Student: What is the target, and where does the binder sit on it?

Tutor: It is serine/threonine-protein kinase B from Cyanophyceae, possibly just one domain of it. The site runs along a helix, with a glycine-rich loop on one side and the loop that follows the helix on the other.

Student: The target sequence is: MSQCLNPDCLHSNPKTTNFCQKCGSKLLLKERYRGLKILGQGGFGRTFQAVDEDKPSQPYCVIKQFFPQAQGTNNQEKAEELFKREAIQLEQLGKHPQIPELFAYFSQDHRQYSTSK

The starting design, a 73-residue minibinder, is: SKEERRLNAYYYFLDEVGKAFKLAKNLGNKEAMDRLAKLFLEGRKYVEKDFDKFLEIRKEVKEIYKELEKAAQ

In silico complex, binder last:
């Protein structure tokens, strides 16, 4: 199964396609990370279980999507800054054995994402 | 609002844990580094799940930072 990451869709697709059959959105982030299912949702966005399809073993990883809930406009910029600051701290502490390694922080389809172990 | 308070507290928490971890690293204090890494992960987990628990975690980060500052004198 392949989880559509588009917040307005979230359709479950066959793994044989790279575009959502319902909304046409890309199913791969950075042409490598495929979402499998939603792990959680909070005020900052959604977390997905994923795999890295650029590696032969397709190891599991985590996708975090910045998608703030219905907040006032004055909170959205602060929430986006916090999403980035959290990723920076994860990267800084990620050299510590107990911290999951940050793989990437990027924008795709006008949304901010991070991937980590 | 409650959400603004949560966002502000998380903002300061991220800064506080980062500063404490950097100081612990500069002092070579591996025990503090280990503890701060755990508190970062728990703070991230509880900020939306249990705000009272989050505040306790933030308080401990601040206490660790104060102890590290004393050691750095």

How do they meet?

Tutor: Binder helix 1 follows the target helix from N75 to L93. Binder helix 2 also touches that helix and reaches both target loops, around F44 and from H96 to I99. These structures and binding effects may be plausible, but all are computed, not measured.

Student: The first design combines E3Q and L7P in helix 1. Binder E3 has no lasting contact, while L7 rests against target F44, N75, K78 and L82. What happens?

Tutor: It is predicted to bind worse. Q3 makes no lasting contact either, and P7 keeps only target F44. Proline offers less nonpolar surface and disrupts helices, so it is the likelier cause, though the changes are not separated.

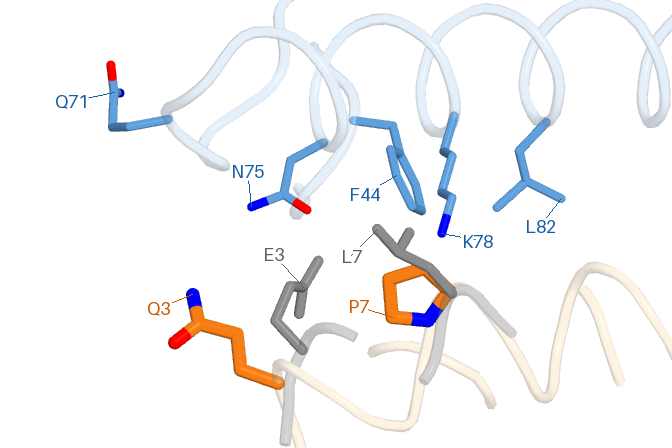
Binder changes L7P and E3Q, with old side chains in gray and new ones in orange, near target F44, N75, K78 and L82 in blue. These views use one predicted model apiece and draw its polar contacts as dashes; the text follows the consensus of the predictions, so the two can differ.

Student: What about F21I with F40Y? Binder F21, in helix 1, touches target L93 and H96, and binder F40, in helix 2, lies against target Q89, L90, L93 and I99.

Tutor: Predicted affinity falls sharply, and the binder cannot be placed reliably, so there are no new contacts to read. Isoleucine may cover this largely nonpolar patch poorly, or tyrosine may bury a hydroxyl without a partner. Either could be responsible.

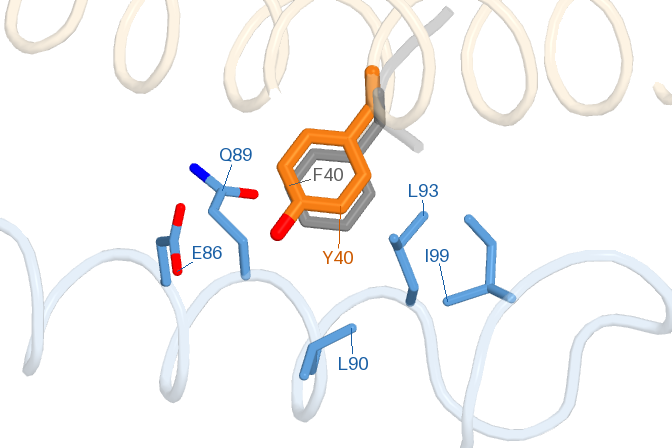
Binder change F40Y beside target Q89, L90, L93 and I99.

Student: And A37T? This helix 2 alanine sits against target H96 and I99.

Tutor: That design is a far poorer predicted binder, with no dependable bound arrangement. The helix probably comes so close to the target loop here that a branched side chain has no room.

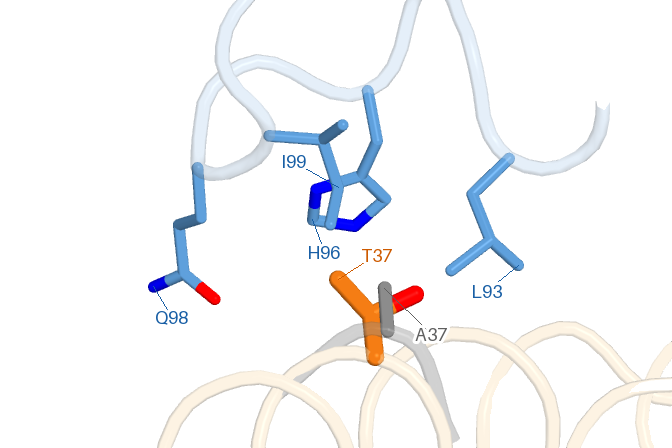
Binder change A37T beside target L93, H96, Q98 and I99.

Student: Binder Y10, in helix 1, touches target F44, L82 and E86 and hydrogen-bonds to that glutamate. What does Y10A do?

Tutor: It is predicted to be deleterious. A10 reaches only target L82, and the hydrogen bond is gone. Binder Y11 gains one to target E81, but that apparently cannot replace a ring that covers nonpolar surface while presenting a hydroxyl to a carboxylate.

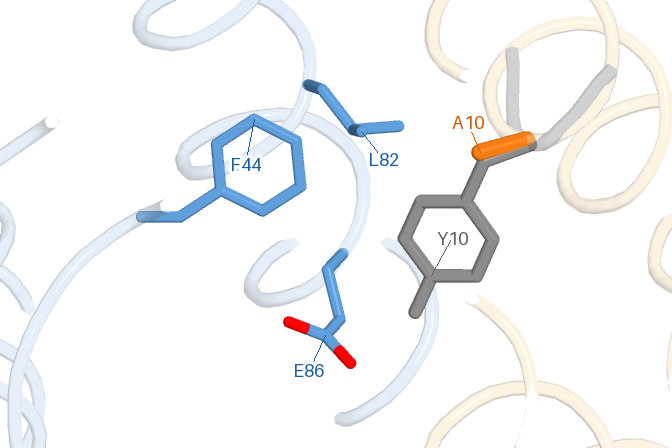
Binder change Y10A with target F44, L82 and E86.

Student: How does E3W fare, given that binder E3 has no regular partner on the target?

Tutor: Predicted affinity falls. W3 does reach target G43 and F44, but binder E48 loses its hydrogen bond to the target F44 backbone, and binder L14 loses its packing against target Q89. The bulky ring may gain its contacts by shifting the rest of the interface.

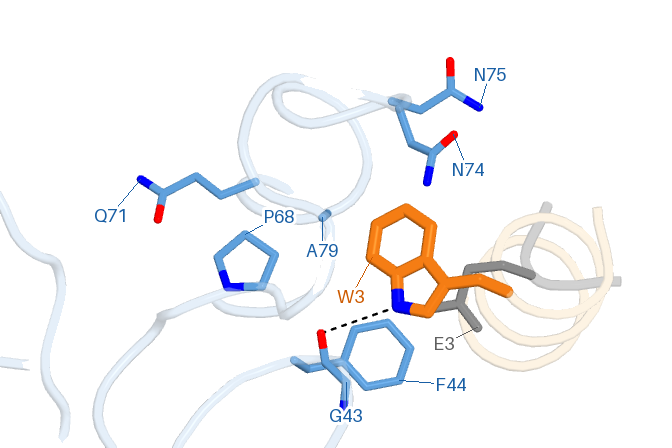
Binder change E3W near target G43, F44, Q71 and N75.

Student: Binder Y11, in helix 1, leans on target L82 and R85. What comes of Y11F?

Tutor: The change is predicted to be neutral. F11 touches the same residues, suggesting that the hydroxyl adds little here. It is not kept, and the start remains the best design so far.

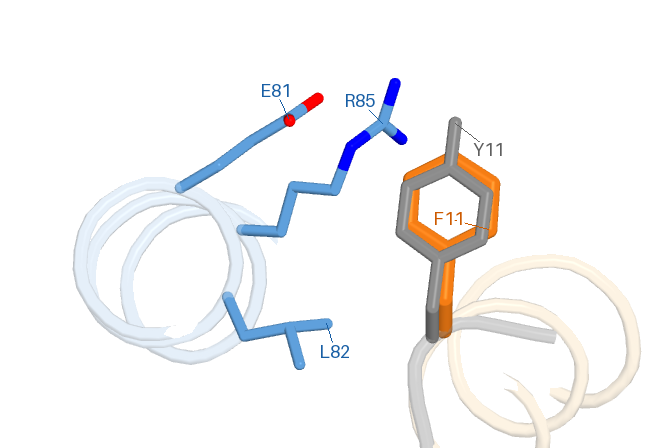
Binder change Y11F with target E81, L82 and R85.

Student: A turn along, binder L14 lies against target R85, E86 and Q89, and its backbone hydrogen-bonds to that glutamine. What about L14S?

Tutor: It is predicted to bind much worse, and no trustworthy complex emerges. Those target residues have polar tips, but their carbon stems can cradle a leucine. Serine is probably too small and polar to fill that space.

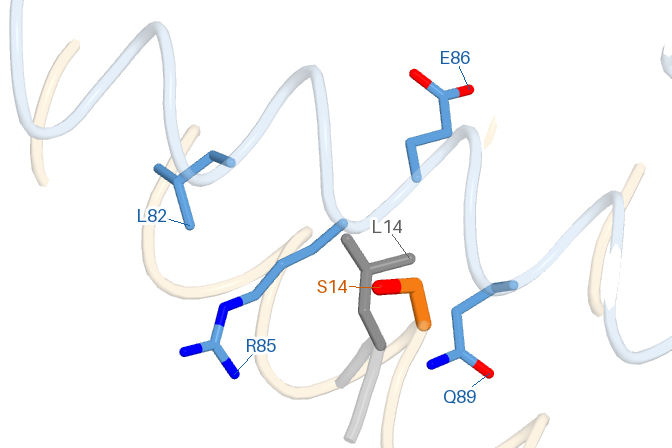
Binder change L14S among target L82, R85, E86 and Q89.

Student: Next come G18L and E48S. Binder G18, in helix 1, only grazes target Q89. Binder E48, in helix 2, touches target G42, G43 and F44, hydrogen-bonding to the backbone of G43 and F44. What is the result?

Tutor: Predicted affinity rises, and this becomes the best design so far. L18 meets target Q92, while S48 keeps the contact with target G42 and the bond to the G43 backbone. Leucine plausibly fills a gap and steadies the helix better than glycine, while serine seems sufficient for the loop. Neither change can be credited alone.

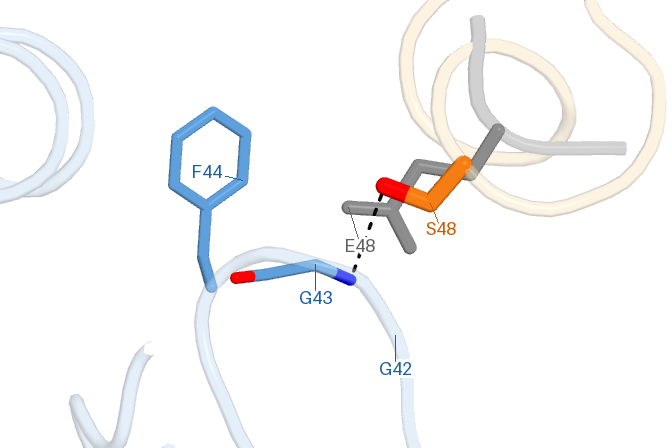
Binder change E48S beside target G42, G43 and F44.

Student: On that design, what do N8L and L18A do? Binder N8, in helix 1, hydrogen-bonds to target K78, and binder L18 touches target Q92.

Tutor: Together they are predicted to be very harmful. L8 has no persistent contact, and A18 merely brushes target Q89. Losing the hydrogen bond and losing the leucine's reach could both contribute.

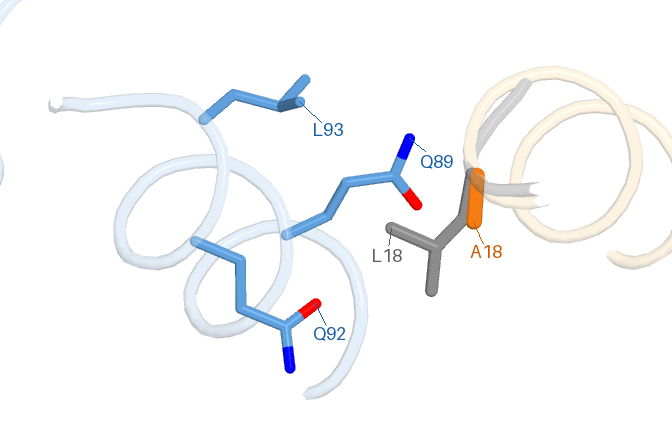
Binder change L18A with target Q89, Q92 and L93.

Student: In the best design so far, binder L41 in helix 2 rests on target I99 and P100. How does L41N do?

Tutor: It is predicted to bind better and is carried forward with G18L and E48S. N41 hydrogen-bonds to the backbone of target Q98. Binder L14 gains contact with target E86, binder L18 with target L93, and binder F21 with target I99, which binder F40 gives up. An amide probably suits the loop's available backbone, and the neighbors may settle more favorably as a result.

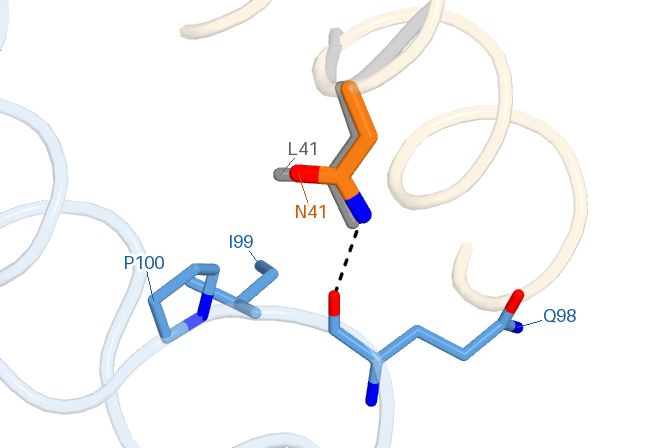
Binder change L41N beside target Q98, I99 and P100.

Student: Binder K25, in helix 1, hydrogen-bonds to the backbone of target L93. What about K25Q?

Tutor: Predicted affinity is essentially unchanged, and the change is not adopted. Q25 holds no steady contact, but binder K22 now bonds to the backbone of target Q92, which may compensate.

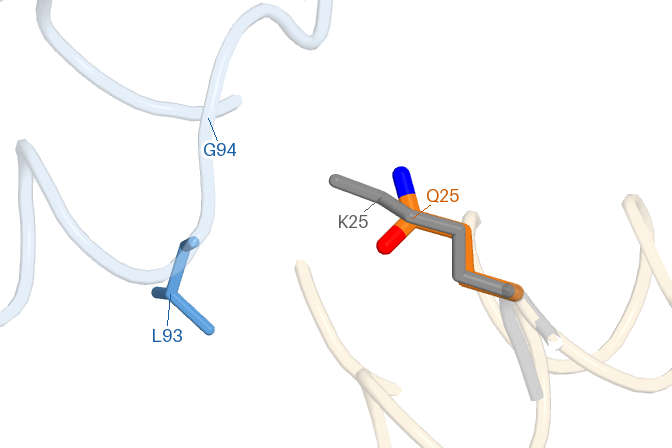
Binder change K25Q near target L93 and G94.

Student: What if L14T and L18Q come together? Binder L14 sits on target R85, E86 and Q89, and binder L18 on target Q92 and L93.

Tutor: The result is a much poorer predicted binder whose position on the target is uncertain. Both changes put polar groups in place of leucines, which probably weakens packing along the target helix, but their shares cannot be told apart.

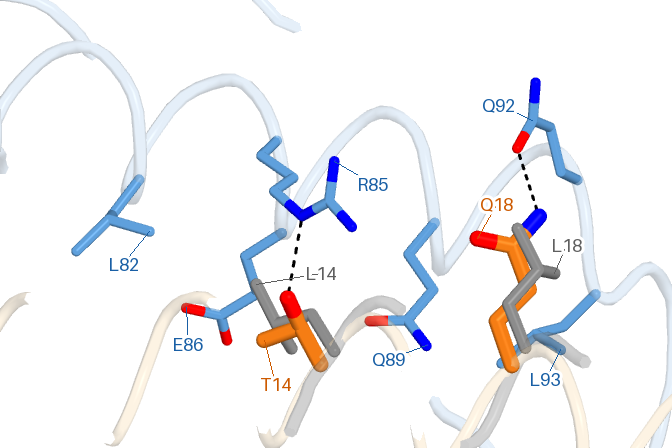
Binder changes L14T and L18Q along target R85, E86, Q89, Q92 and L93.

Student: And D15G with L18A? Binder D15, in helix 1, forms a salt bridge with target R85, while binder L18 again touches target Q92 and L93.

Tutor: Predicted affinity falls steeply. G15 scarcely reaches target Q89, and A18 only skims target Q89 and L93. The salt bridge is lost, and glycine may loosen the helix. Both designs containing L18A fare badly, which points toward the leucine, although each carries another change.

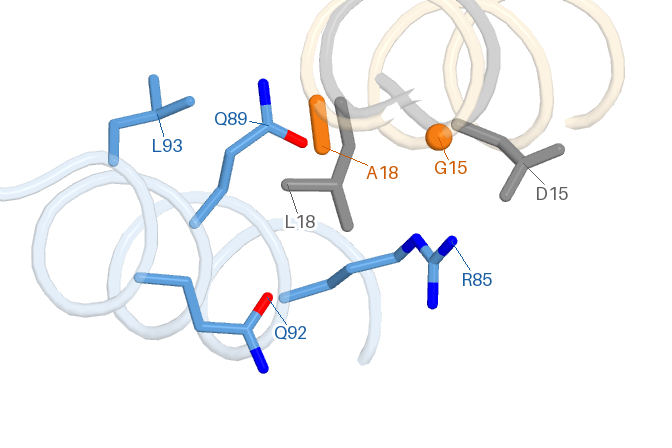
Binder changes D15G and L18A with target R85, Q89, Q92 and L93.

Student: How about A37I, at the binder alanine facing target H96 and I99?

Tutor: It is predicted to be strongly deleterious, leaving no convincing placement. Polar threonine and nonpolar isoleucine fare alike here, so the likely problem is their extra bulk and branching close to the backbone.

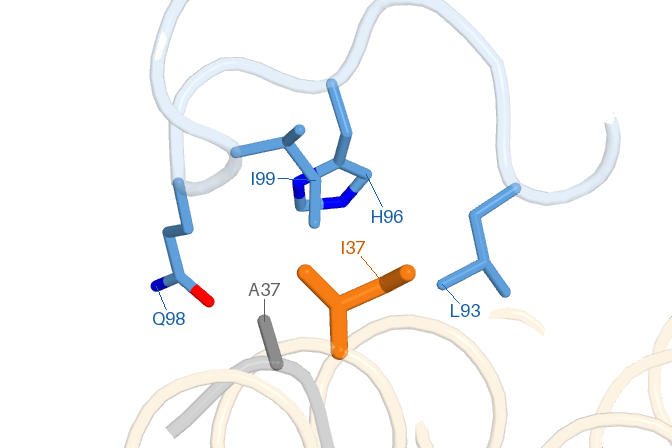
Binder change A37I beside target L93, H96, Q98 and I99.

Student: What does L18F do alone, replacing the binder leucine against target Q92 and L93?

Tutor: That design is predicted to bind far worse. F18 touches target Q89 as well as Q92 and L93, but binder A37 loses target H96 and binder F40 loses target Q89. The rigid ring may push helix 2 out of position, so extra local contact need not mean a better fit.

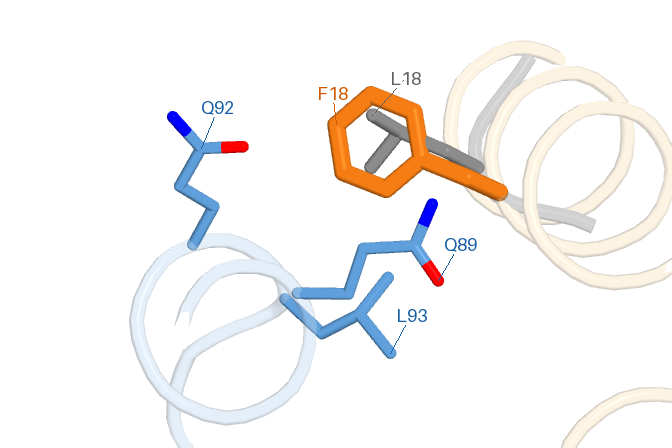
Binder change L18F with target Q89, Q92 and L93.

Student: And L14P? Binder L14 still contacts target R85, E86 and Q89, with its backbone bonded to the glutamine.

Tutor: It is predicted to be severely harmful, and the complex is too uncertain to describe. Proline lacks the backbone NH that a helix needs, so it probably distorts helix 1 as well as removing the leucine's packing.

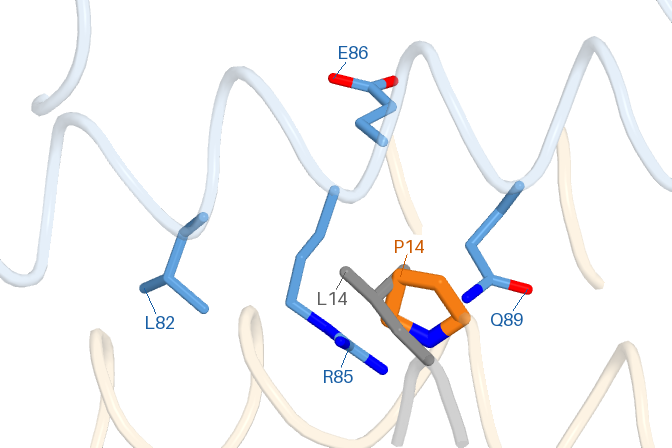
Binder change L14P among target L82, R85, E86 and Q89.

Student: Which design is best overall?

Tutor: The one carrying G18L, L41N and E48S. It is a far better predicted binder than the start, and its interface is modelled with confidence. Its sequence is: SKEERRLNAYYYFLDEVLKAFKLAKNLGNKEAMDRLAKLFNEGRKYVSKDFDKFLEIRKEVKEIYKELEKAAQ

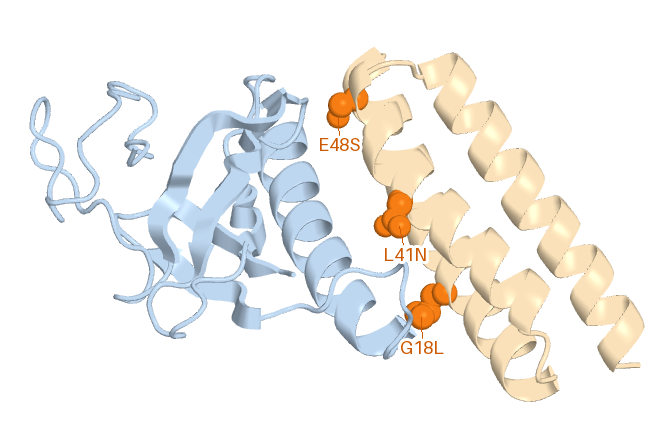
The whole final complex, with the target in pale blue, the binder in pale orange and the side chains changed by G18L, L41N and E48S as orange spheres.

Student: So what does this target want from a binder?

Tutor: Along the target helix, the predictions favor leucines at binder positions 14 and 18, and probably at 7, with a tyrosine at 10 to cover target F44 and L82 and bond to E86. Around target L93, H96 and I99, they favor a small alanine at 37 and keeping the phenylalanines at 21 and 40, though those are only changed together.

At the loops, they favor short polar side chains that bond to target backbone: asparagine at binder position 41 and, less certainly, serine at 48. The best design also has salt bridges from binder D15 to target R85 and from binder R44 to target E86, neither tested alone. Binder position 11 tolerates phenylalanine, and 25 tolerates glutamine.

The predictions argue against proline in helix 1, small or polar replacements for the central leucines, removing the ring at 10, branched residues at 37, and bulky rings at 3 or 18, whose new contacts come with losses elsewhere.